Let's begin with the surface the binder covers. On our target, a WapI family immunity protein, it spans several strands and their neighbouring loops. The strands offer tyrosine rings and a valine, while the loops bring a glutamate, a histidine and another tyrosine set between two aspartates.

Here is the target: MEDVNIIMNTETQCLIVEHLYTVENYLTFNIQVKSGGFAGQSNFCISKEKIGEIIQSLEEAYEKLSGRSQIDDYDSDAHLVIKATRLGKVTVSGQIGGSHQEHSMRFEFTSDQTVLERLINLFNVLIR

And here is the starting design, a helical minibinder of 64 residues: MDEVEEAARRFTAAERYEFAIEDIAEEYSDEFDYLVEKHGPEEGAASFFRRIGVPELERRLRAQ

Modelled complex:
């Protein structure tokens, strides 16, 4: 299954963003991360307006090879930060699960510009 | 069992919807309370509906 939801998936690192539902212009995603022998998943709820803003920030980071995009859950402090650095490296970091929940996981790993390209594609398809 | 089925047929769709939503809010009461605390009563309930209520209601209706 070719899966637009798979943003990156290696033997040790994984970011999967799966759209579950759209209700009243809010998209709910299940976001799964693996890093450093740990794995976690939680749901993010993000308005269509915010998705548009996220696309713009991802596009700017992709073009400039610098800067960051932040993807926040509307309902918790769960978040992703996608930071572009020089030489085409991209840092993916954040928190899966809200701090109010029984479990949460902070993580960080390094990938490449493919993360930006795939997130831009996924979100553009979903808001149309 | 026949009496239960007869009662279920008498409820309107709206009444069955209300029963299911109350059940869902009770089952997920910690999340409901958190969302109300975070967003306030009106927006918290709206967020609960969007994030949990609708998807869970759909899941329960498919299981019938």
């Amino acid at each position: 299954m070719e899966d637009v939801n798979i943003i990156m998936n290696t033997e040790t690192q994984c970011l999967i963003v799966e759209h579950l539902y759209t209700v009243e212009n809010y998209l709910t995603f299940n976001i799964q991360v693996k890093s450093g022998g740990f794995a976690g998943q939680s749901n993010f709820c993000i308005s269509k307006e915010k998705i548009g803003e996220i696309i713009q920030s991802l596009e700017e980071a992709y073009e400039k090879l610098s800067g960051r995009s932040q993807i926040d859950d509307y309902d918790s402090d769960a978040h992703l930060v996608i930071k572009a650095t020089r030489l085409g490296k991209v840092t993916v970091s954040g928190q899966i699960g809200g701090s109010h929940q029984e479990h949460s996981m902070r993580f960080e790993f390094t990938s490449d510009q493919t993360v930006l390209e795939r997130l831009i594609n996924l979100f553009n398809v979903l808001i149309r | 069992m026949d009496e239960v089925e007869e009662a279920a047929r008498r409820f309107t769709a709206a009444e069955r919807y209300e029963f299911a939503i109350e059940d869902i809010a009770e089952e997920y009461s910690d999340e409901f309370d958190y969302l109300v605390e975070k967003h306030g009563p009106e927006e918290g309930a709206a967020s609960f509906f969007r994030r949990i209520g609708v998807p869970e209601l759909e899941r329960r209706l498919r299981a019938q």

The binder's third and fourth helices gather around target Asp75, and the fourth also reaches target Tyr21, Val23 and Glu24. A script chooses the swaps, and we compare each candidate with the best design so far, which we call the reference. Every structure is a computer model, and every effect on binding is predicted from those models rather than measured.

## Candidate 1

We start with two binder swaps, Val4 to Leu in the first helix and Ile52 to Val in the fourth. Neither original residue has a lasting contact with the target.

The pair ranks better and becomes the reference. The new side chains also stay clear, but binder Arg50 gains a backbone hydrogen bond to target Tyr21. Perhaps altered packing within the binder adjusts how the fourth helix sits.

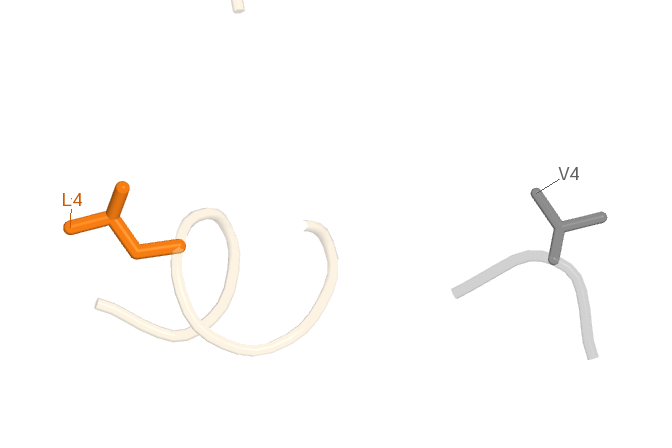
Val4 to Leu, with the old binder laid onto the new pose: old side chains are gray, new ones orange and target residues blue, though none is near enough to appear here. In every panel, a dashed line is a polar contact in that particular model; some don't hold up in repeat predictions, and the text doesn't count them.

## Candidate 2

Next come Glu31 to Ile and Lys38 to Arg in the third helix, with Arg50 to Val and Arg51 to Lys in the fourth. Glu31 hydrogen-bonds to target His100, and Lys38 rests against target Asp75. Besides its backbone bond, Arg50 lies on target Val23 and Tyr26 and pairs with Glu24. Arg51 forms salt bridges with target Asp73 and Asp75 and bonds to the backbone of Asn43.

This candidate ranks far worse, and the binder cannot be placed reliably. Valine lacks arginine's reach and charge, a plausible cost, but any of the four swaps could contribute.

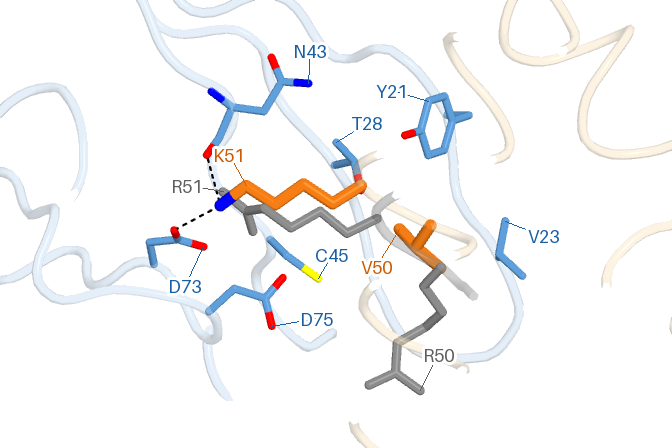
Arg51 to Lys and Arg50 to Val, among target Tyr21, Val23, Asn43, Asp73 and Asp75.

## Candidate 3

Staying in the fourth helix, we try Ser47 to Ile and Arg50 to Lys. The serine hydrogen-bonds to target Asp75, while the arginine spans target Val23, Glu24 and Tyr26.

The result ranks far lower, with no trustworthy model of the complex. Lysine preserves the positive charge, so the trouble may lie in losing arginine's shape, serine's hydroxyl, or both.

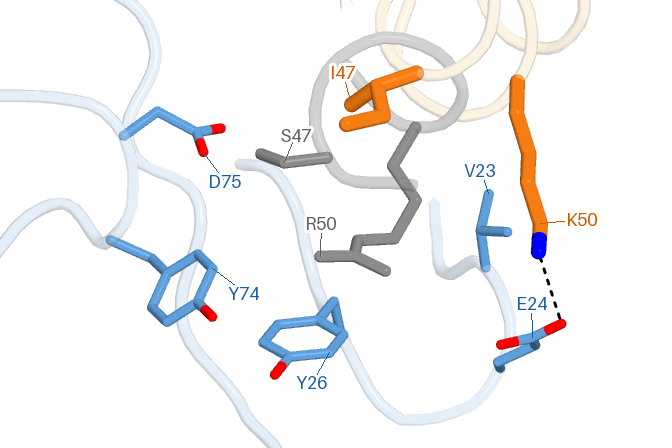
Arg50 to Lys and Ser47 to Ile, with target Val23, Glu24, Tyr26, Tyr74 and Asp75.

## Candidate 4

Now take Tyr34 to Phe, Glu43 to Met, Ser47 to Arg and Pro55 to Glu. Tyr34 touches target His100 and bonds to the backbone of Asp75. Glu43 and Ser47 hydrogen-bond to target Tyr74 and Asp75 respectively, and Pro55 sits against target Tyr21.

Together they rank far worse, and the binder's position becomes uncertain. Changing several hydrogen-bonding partners of one target loop may be too disruptive.

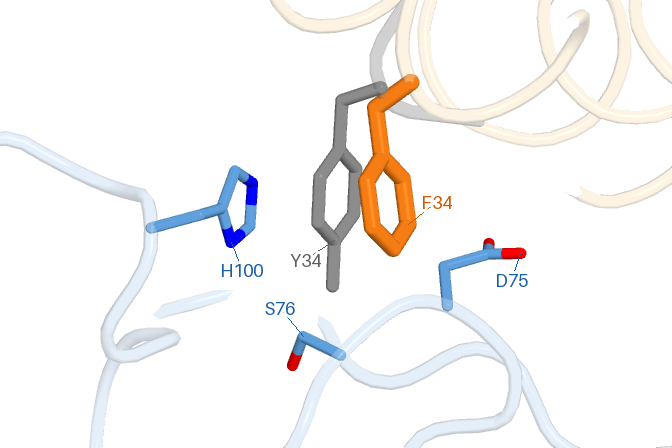
Tyr34 to Phe, laid onto the earlier pose beside target Asp75, Ser76 and His100.

## Candidate 5

What about Arg51 to Met with Pro55 to Ser? These fourth-helix residues meet the target's aspartate pair and its Tyr21, respectively.

This one ranks far lower and yields no dependable pose. It gives up a positive charge and a compact nonpolar ring, and we cannot separate their effects.

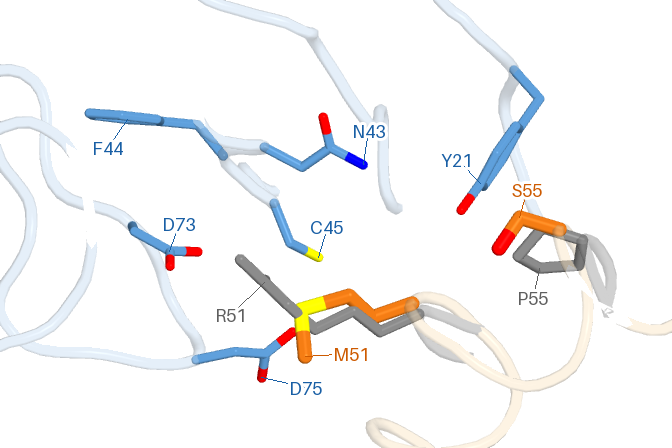
Arg51 to Met and Pro55 to Ser, facing target Tyr21, Asn43, Asp73 and Asp75.

## Candidate 6

Here the fourth helix takes Glu43 to Arg, Arg50 to Asn, Arg51 to Asn and Pro55 to Ala. In that order, the old residues have target Tyr74, Glu24, Asp73 and Tyr21 among their partners.

The combination ranks far worse. We have no credible complex to inspect, but rewriting so much of the contact face probably spoils the fit of both shape and charge.

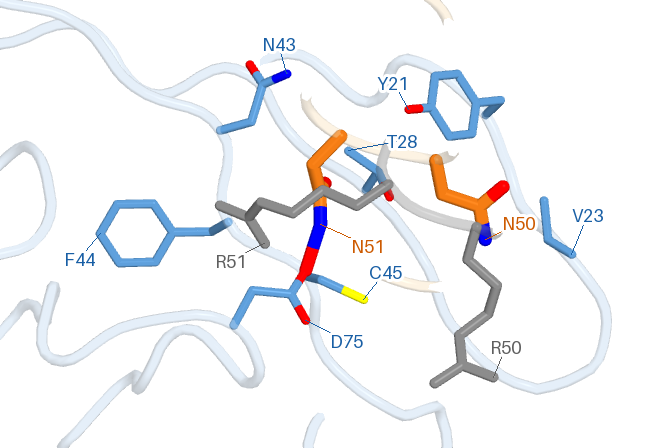
Arg51 to Asn and Arg50 to Asn, near target Tyr21, Val23, Asn43 and Asp75.

## Candidate 7

These swaps are scattered: Ala14 to Ser in a loop, then Asp23 to Leu, Ser29 to Pro and Ala46 to Arg in the binder's second, third and fourth helices. None of the old residues steadily touches the target.

The candidate ranks higher, so all four carry forward. Only Arg46 reaches across, making a salt bridge with target Glu24, while binder Val54 shifts from target Val23 to Tyr21. A second arginine beside that glutamate is an appealing explanation, although it is never tested alone.

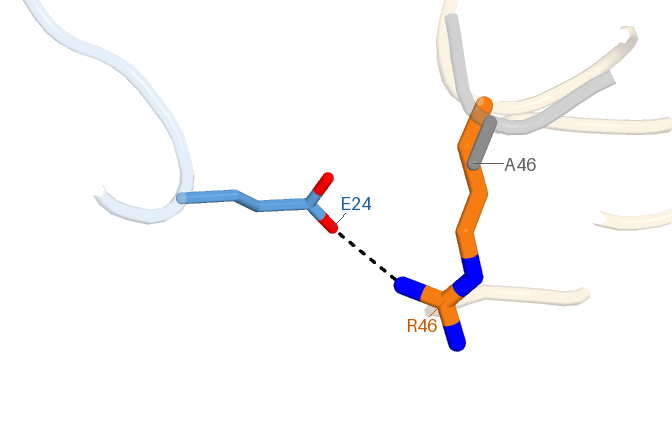
Ala46 to Arg, shown with target Glu24.

## Candidate 8

Glu15 to Asp shortens an acidic side chain in a binder loop, where it has no regular target partner.

It ranks better, giving us a new reference. The aspartate finds no partner either, so the contacts leave this gain unexplained.

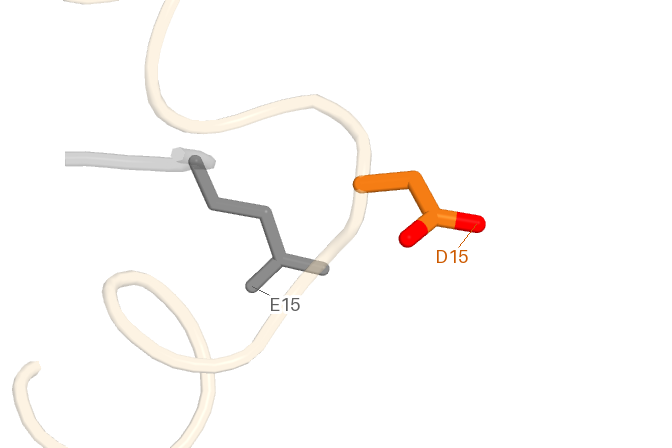
Glu15 to Asp, with the old binder laid onto the new pose and no target residue nearby.

## Candidate 9

Phe32 to Tyr adds a hydroxyl in the third helix, and Pro41 to Glu adds a charge in the fourth. Neither original residue consistently meets the target.

The pair ranks far lower. The replacements make no steady target contact either, so the cause may be indirect, perhaps disturbed packing or helix geometry within the binder.

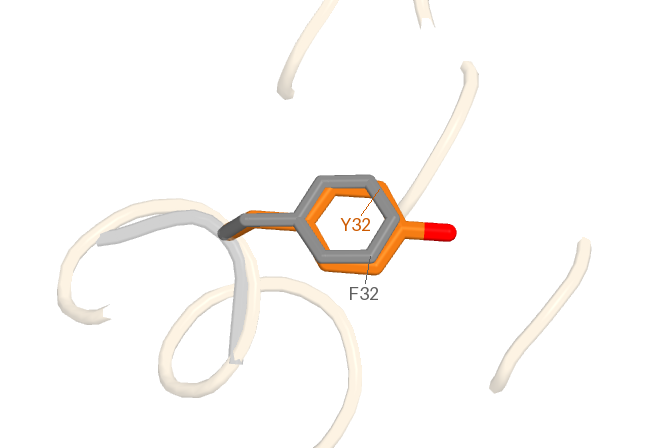
Phe32 to Tyr, with no target residue close enough to draw.

## Candidate 10

Leu35 to Glu changes a third-helix residue that leans on target Asp75.

On its own, this swap ranks far worse and leaves the binder without a convincing placement. Repulsion is a likely reason, since it would put a negative charge against an already acidic loop.

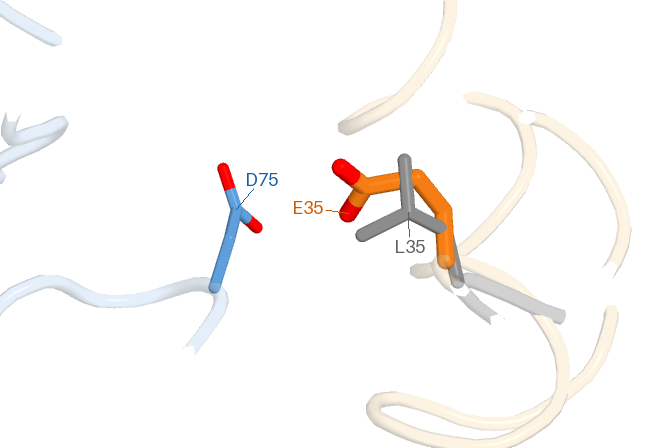
Leu35 to Glu, laid onto the earlier pose next to target Asp75.

## Candidate 11

We move to the first helix for Glu5 to Phe. In the current reference, this glutamate touches target Thr22 and hydrogen-bonds to its backbone.

Phenylalanine ranks far lower. It keeps no stable target contact, and binder Ala8 loses touch with target Val23. The ring cannot replace the hydrogen bond, which may help hold this helix against the strand.

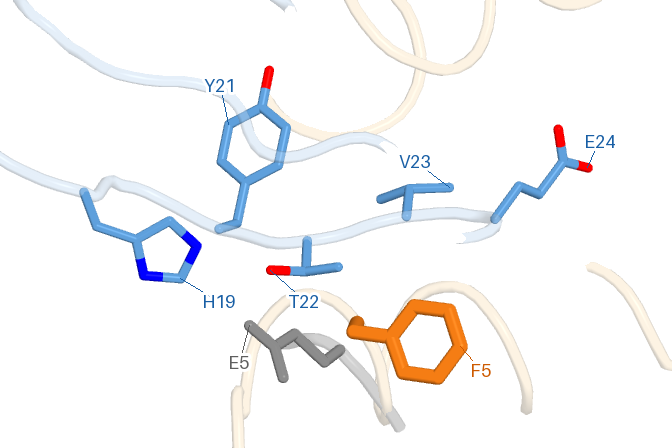
Glu5 to Phe, alongside target His19, Tyr21, Thr22, Val23 and Glu24.

## Candidate 12

Ser47 to Tyr exchanges one hydroxyl-bearing residue for another, where the serine hydrogen-bonds to target Asp75.

The candidate ranks far worse, and no reliable pose emerges. Tyrosine carries its hydroxyl much farther out, so it probably overshoots the aspartate and crowds the interface. Both earlier candidates with larger residues here fit that reading.

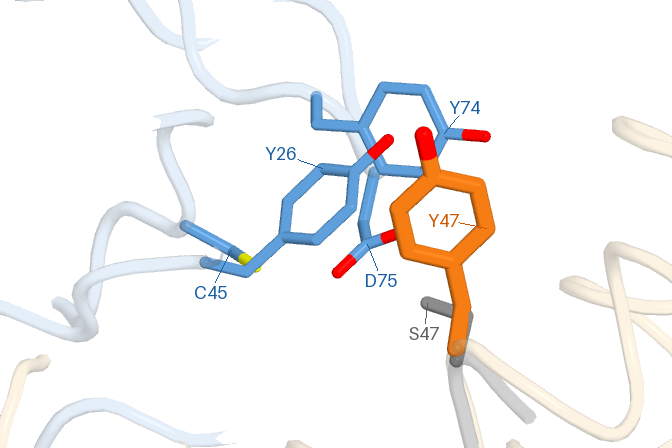
Ser47 to Tyr, laid onto the earlier pose among target Tyr26, Cys45, Tyr74 and Asp75.

## Candidate 13

Back in the third helix, Glu31 to Leu replaces a residue that now only grazes target His100.

This ranks worse, though the drop is less severe. Leucine brushes the same histidine, so the contacts tell us little. A polar side chain may simply suit this edge of the interface.

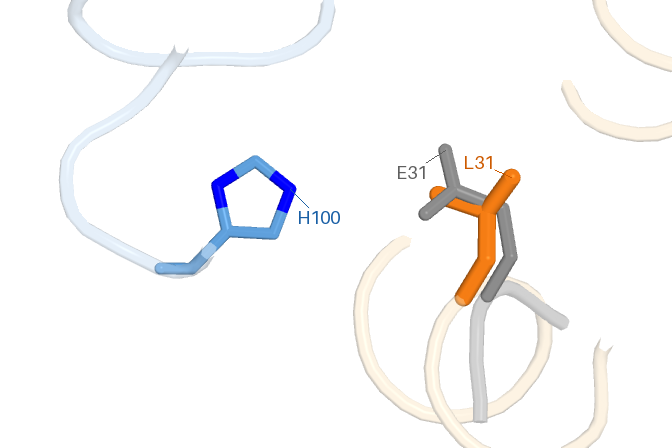
Glu31 to Leu, beside target His100.

## Candidate 14

Glu5 to Pro revisits the binder residue that bonds to the backbone of target Thr22.

Proline ranks far lower. It makes no lasting target contact, and binder Leu4 takes over from Ala8 against target Val23. That suggests the first helix shifts once the glutamate's bond is gone.

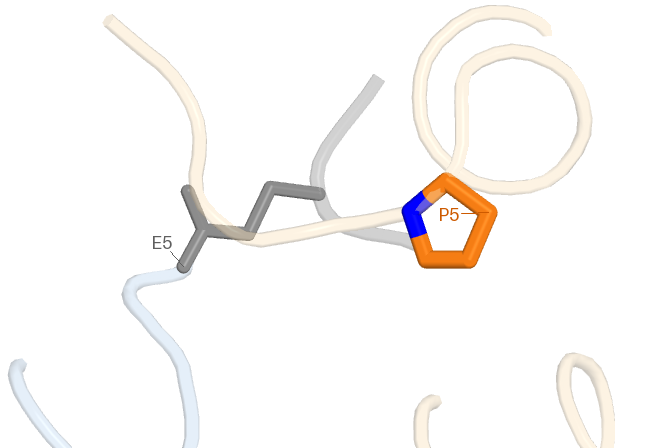
Glu5 to Pro, with the old binder laid onto the new pose and no target residue in range.

## Candidate 15

Now consider Asp2 to Thr, near the start of the binder, and Ile24 to Leu in its second helix. Both old residues lack steady target contacts.

This pair ranks higher and joins the reference. Neither replacement engages the target, and binder Tyr34 even loses its hydrogen bond to the backbone of target Asp75. The contacts do not account for the improvement.

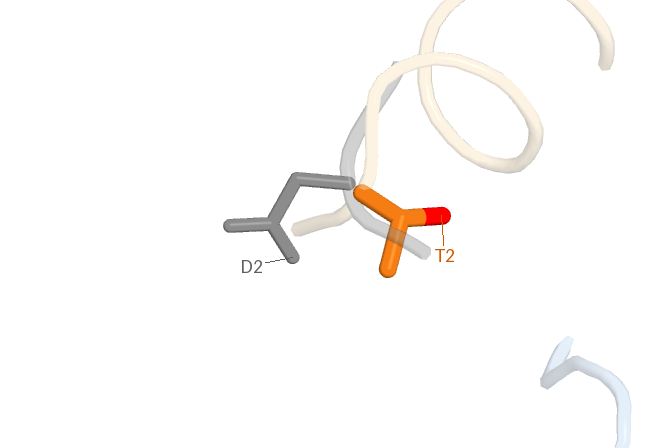
Asp2 to Thr, too far from the target for any of its residues to appear.

## Candidate 16

Arg51 to Gln puts a neutral amide in the fourth helix. The arginine pairs with target Asp73 and Asp75 and bonds to the backbone of target Asn43.

The candidate ranks about the same, and we keep the reference. Glutamine only skims target Tyr21, Asp75 and Gln101, while binder Tyr34 gains contact with target Ser76. Those salt bridges apparently add less than their appearance suggests, perhaps because charged groups must give up water to pair.

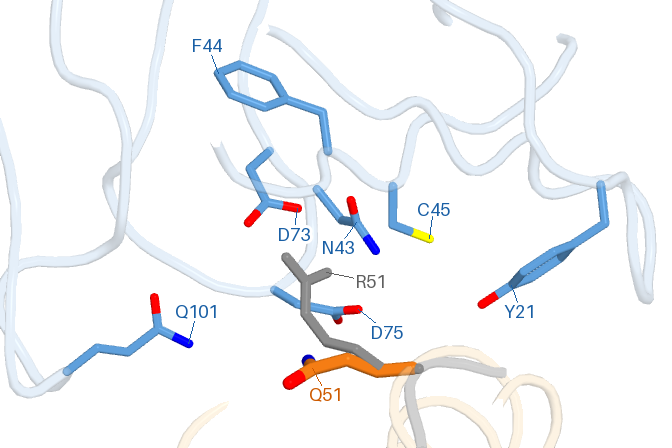
Arg51 to Gln, with target Tyr21, Asn43, Asp73, Asp75 and Gln101.

## Candidate 17

With Glu5 to His, a polar ring replaces the glutamate, which now lies against target Tyr21 as well as bonding to Thr22.

Histidine ranks far worse. It holds no steady contact, and binder Leu4 comes away from target Tyr21, although binder Tyr34 regains its bond to target Asp75. Polarity alone seems insufficient here.

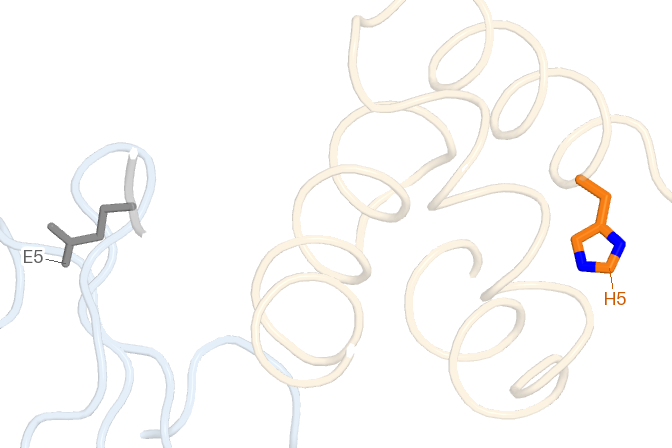
Glu5 to His, with the old binder laid onto the new pose and no target residue close by.

## Candidate 18

Glu5 to Phe returns, accompanied by Pro55 to Ile. Both old residues touch target Tyr21, and the glutamate also bonds to target Thr22.

The two rank far lower. Isoleucine keeps the contact with target Tyr21 and binder Tyr34 recovers its bond to target Asp75, but phenylalanine finds no stable partner. Given its earlier result alone, the Glu5 swap is the likelier cause.

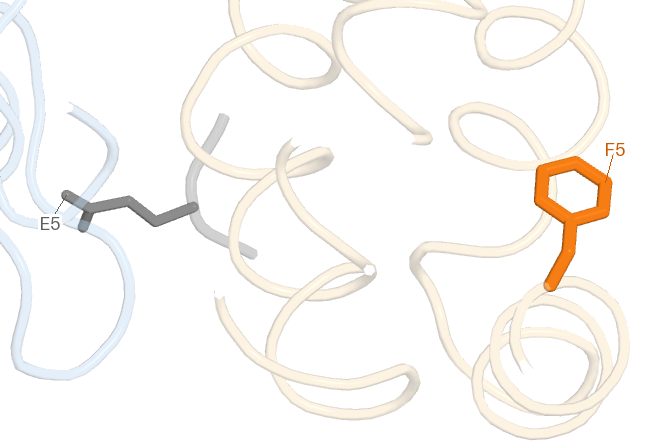
Glu5 to Phe, with the old binder laid onto the new pose and no target residue near enough to show.

## Candidate 19

Glu5 to Ile and Arg51 to His alter two helices. The old side chains bond to the target backbone at Thr22 and Asn43 respectively, and the arginine also meets the aspartate pair.

This candidate ranks far worse, with its pose unresolved. Losing the glutamate would fit the earlier pattern, though the histidine may contribute too.

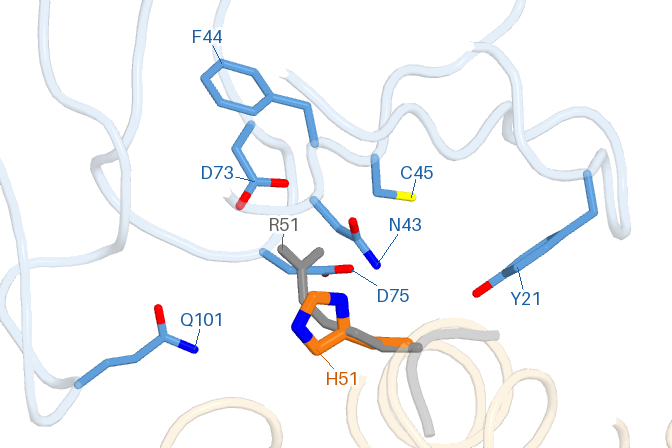
Arg51 to His, amid target Tyr21, Asn43, Asp73, Asp75 and Gln101.

## What the predictions favor

Our best design is candidate 15: MTELEEAARRFTASDRYEFAIELLAEEYPDEFDYLVEKHGPEEGARSFFRRVGVPELERRLRAQ

It ranks far better than the start, and its interface is predicted with confidence. It carries Asp2 to Thr, Val4 to Leu, Ala14 to Ser, Glu15 to Asp, Asp23 to Leu, Ile24 to Leu, Ser29 to Pro, Ala46 to Arg and Ile52 to Val. Of these new residues, only Leu4 and Arg46 steadily touch the target.

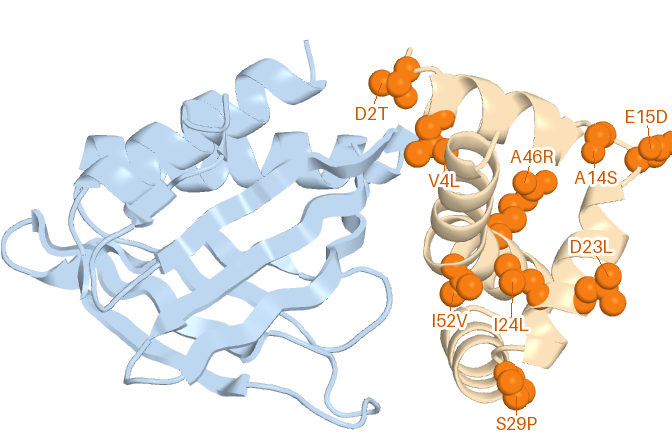
The final complex, with the target pale blue, the binder pale orange and side chains that differ from the start as orange spheres.

So what does this target want? Along its strand, the predictions favor binder Glu5 bonding to the backbone of target Thr22; phenylalanine, proline and histidine each rank far lower there. Nearby, nonpolar binder residues Leu4, Ala8, Val54 and Pro55 cover target Tyr21 and Val23. Binder Arg46 and Arg50 supply positive charge to target Glu24, although neither is tested in isolation.

Around target Tyr74 and Asp75, the models favor a small hydrogen-bond donor at binder position 47 and a nonpolar leucine at 35, with binder His39 and Glu43 adding hydrogen bonds. Binder position 51 accepts glutamine about as well as arginine. Positions away from the interface can move the ranking in either direction, so they deserve care too. At the interface itself, the predictions favor avoiding bulk at binder position 47, negative charge at 35, and the loss of the glutamate at 5.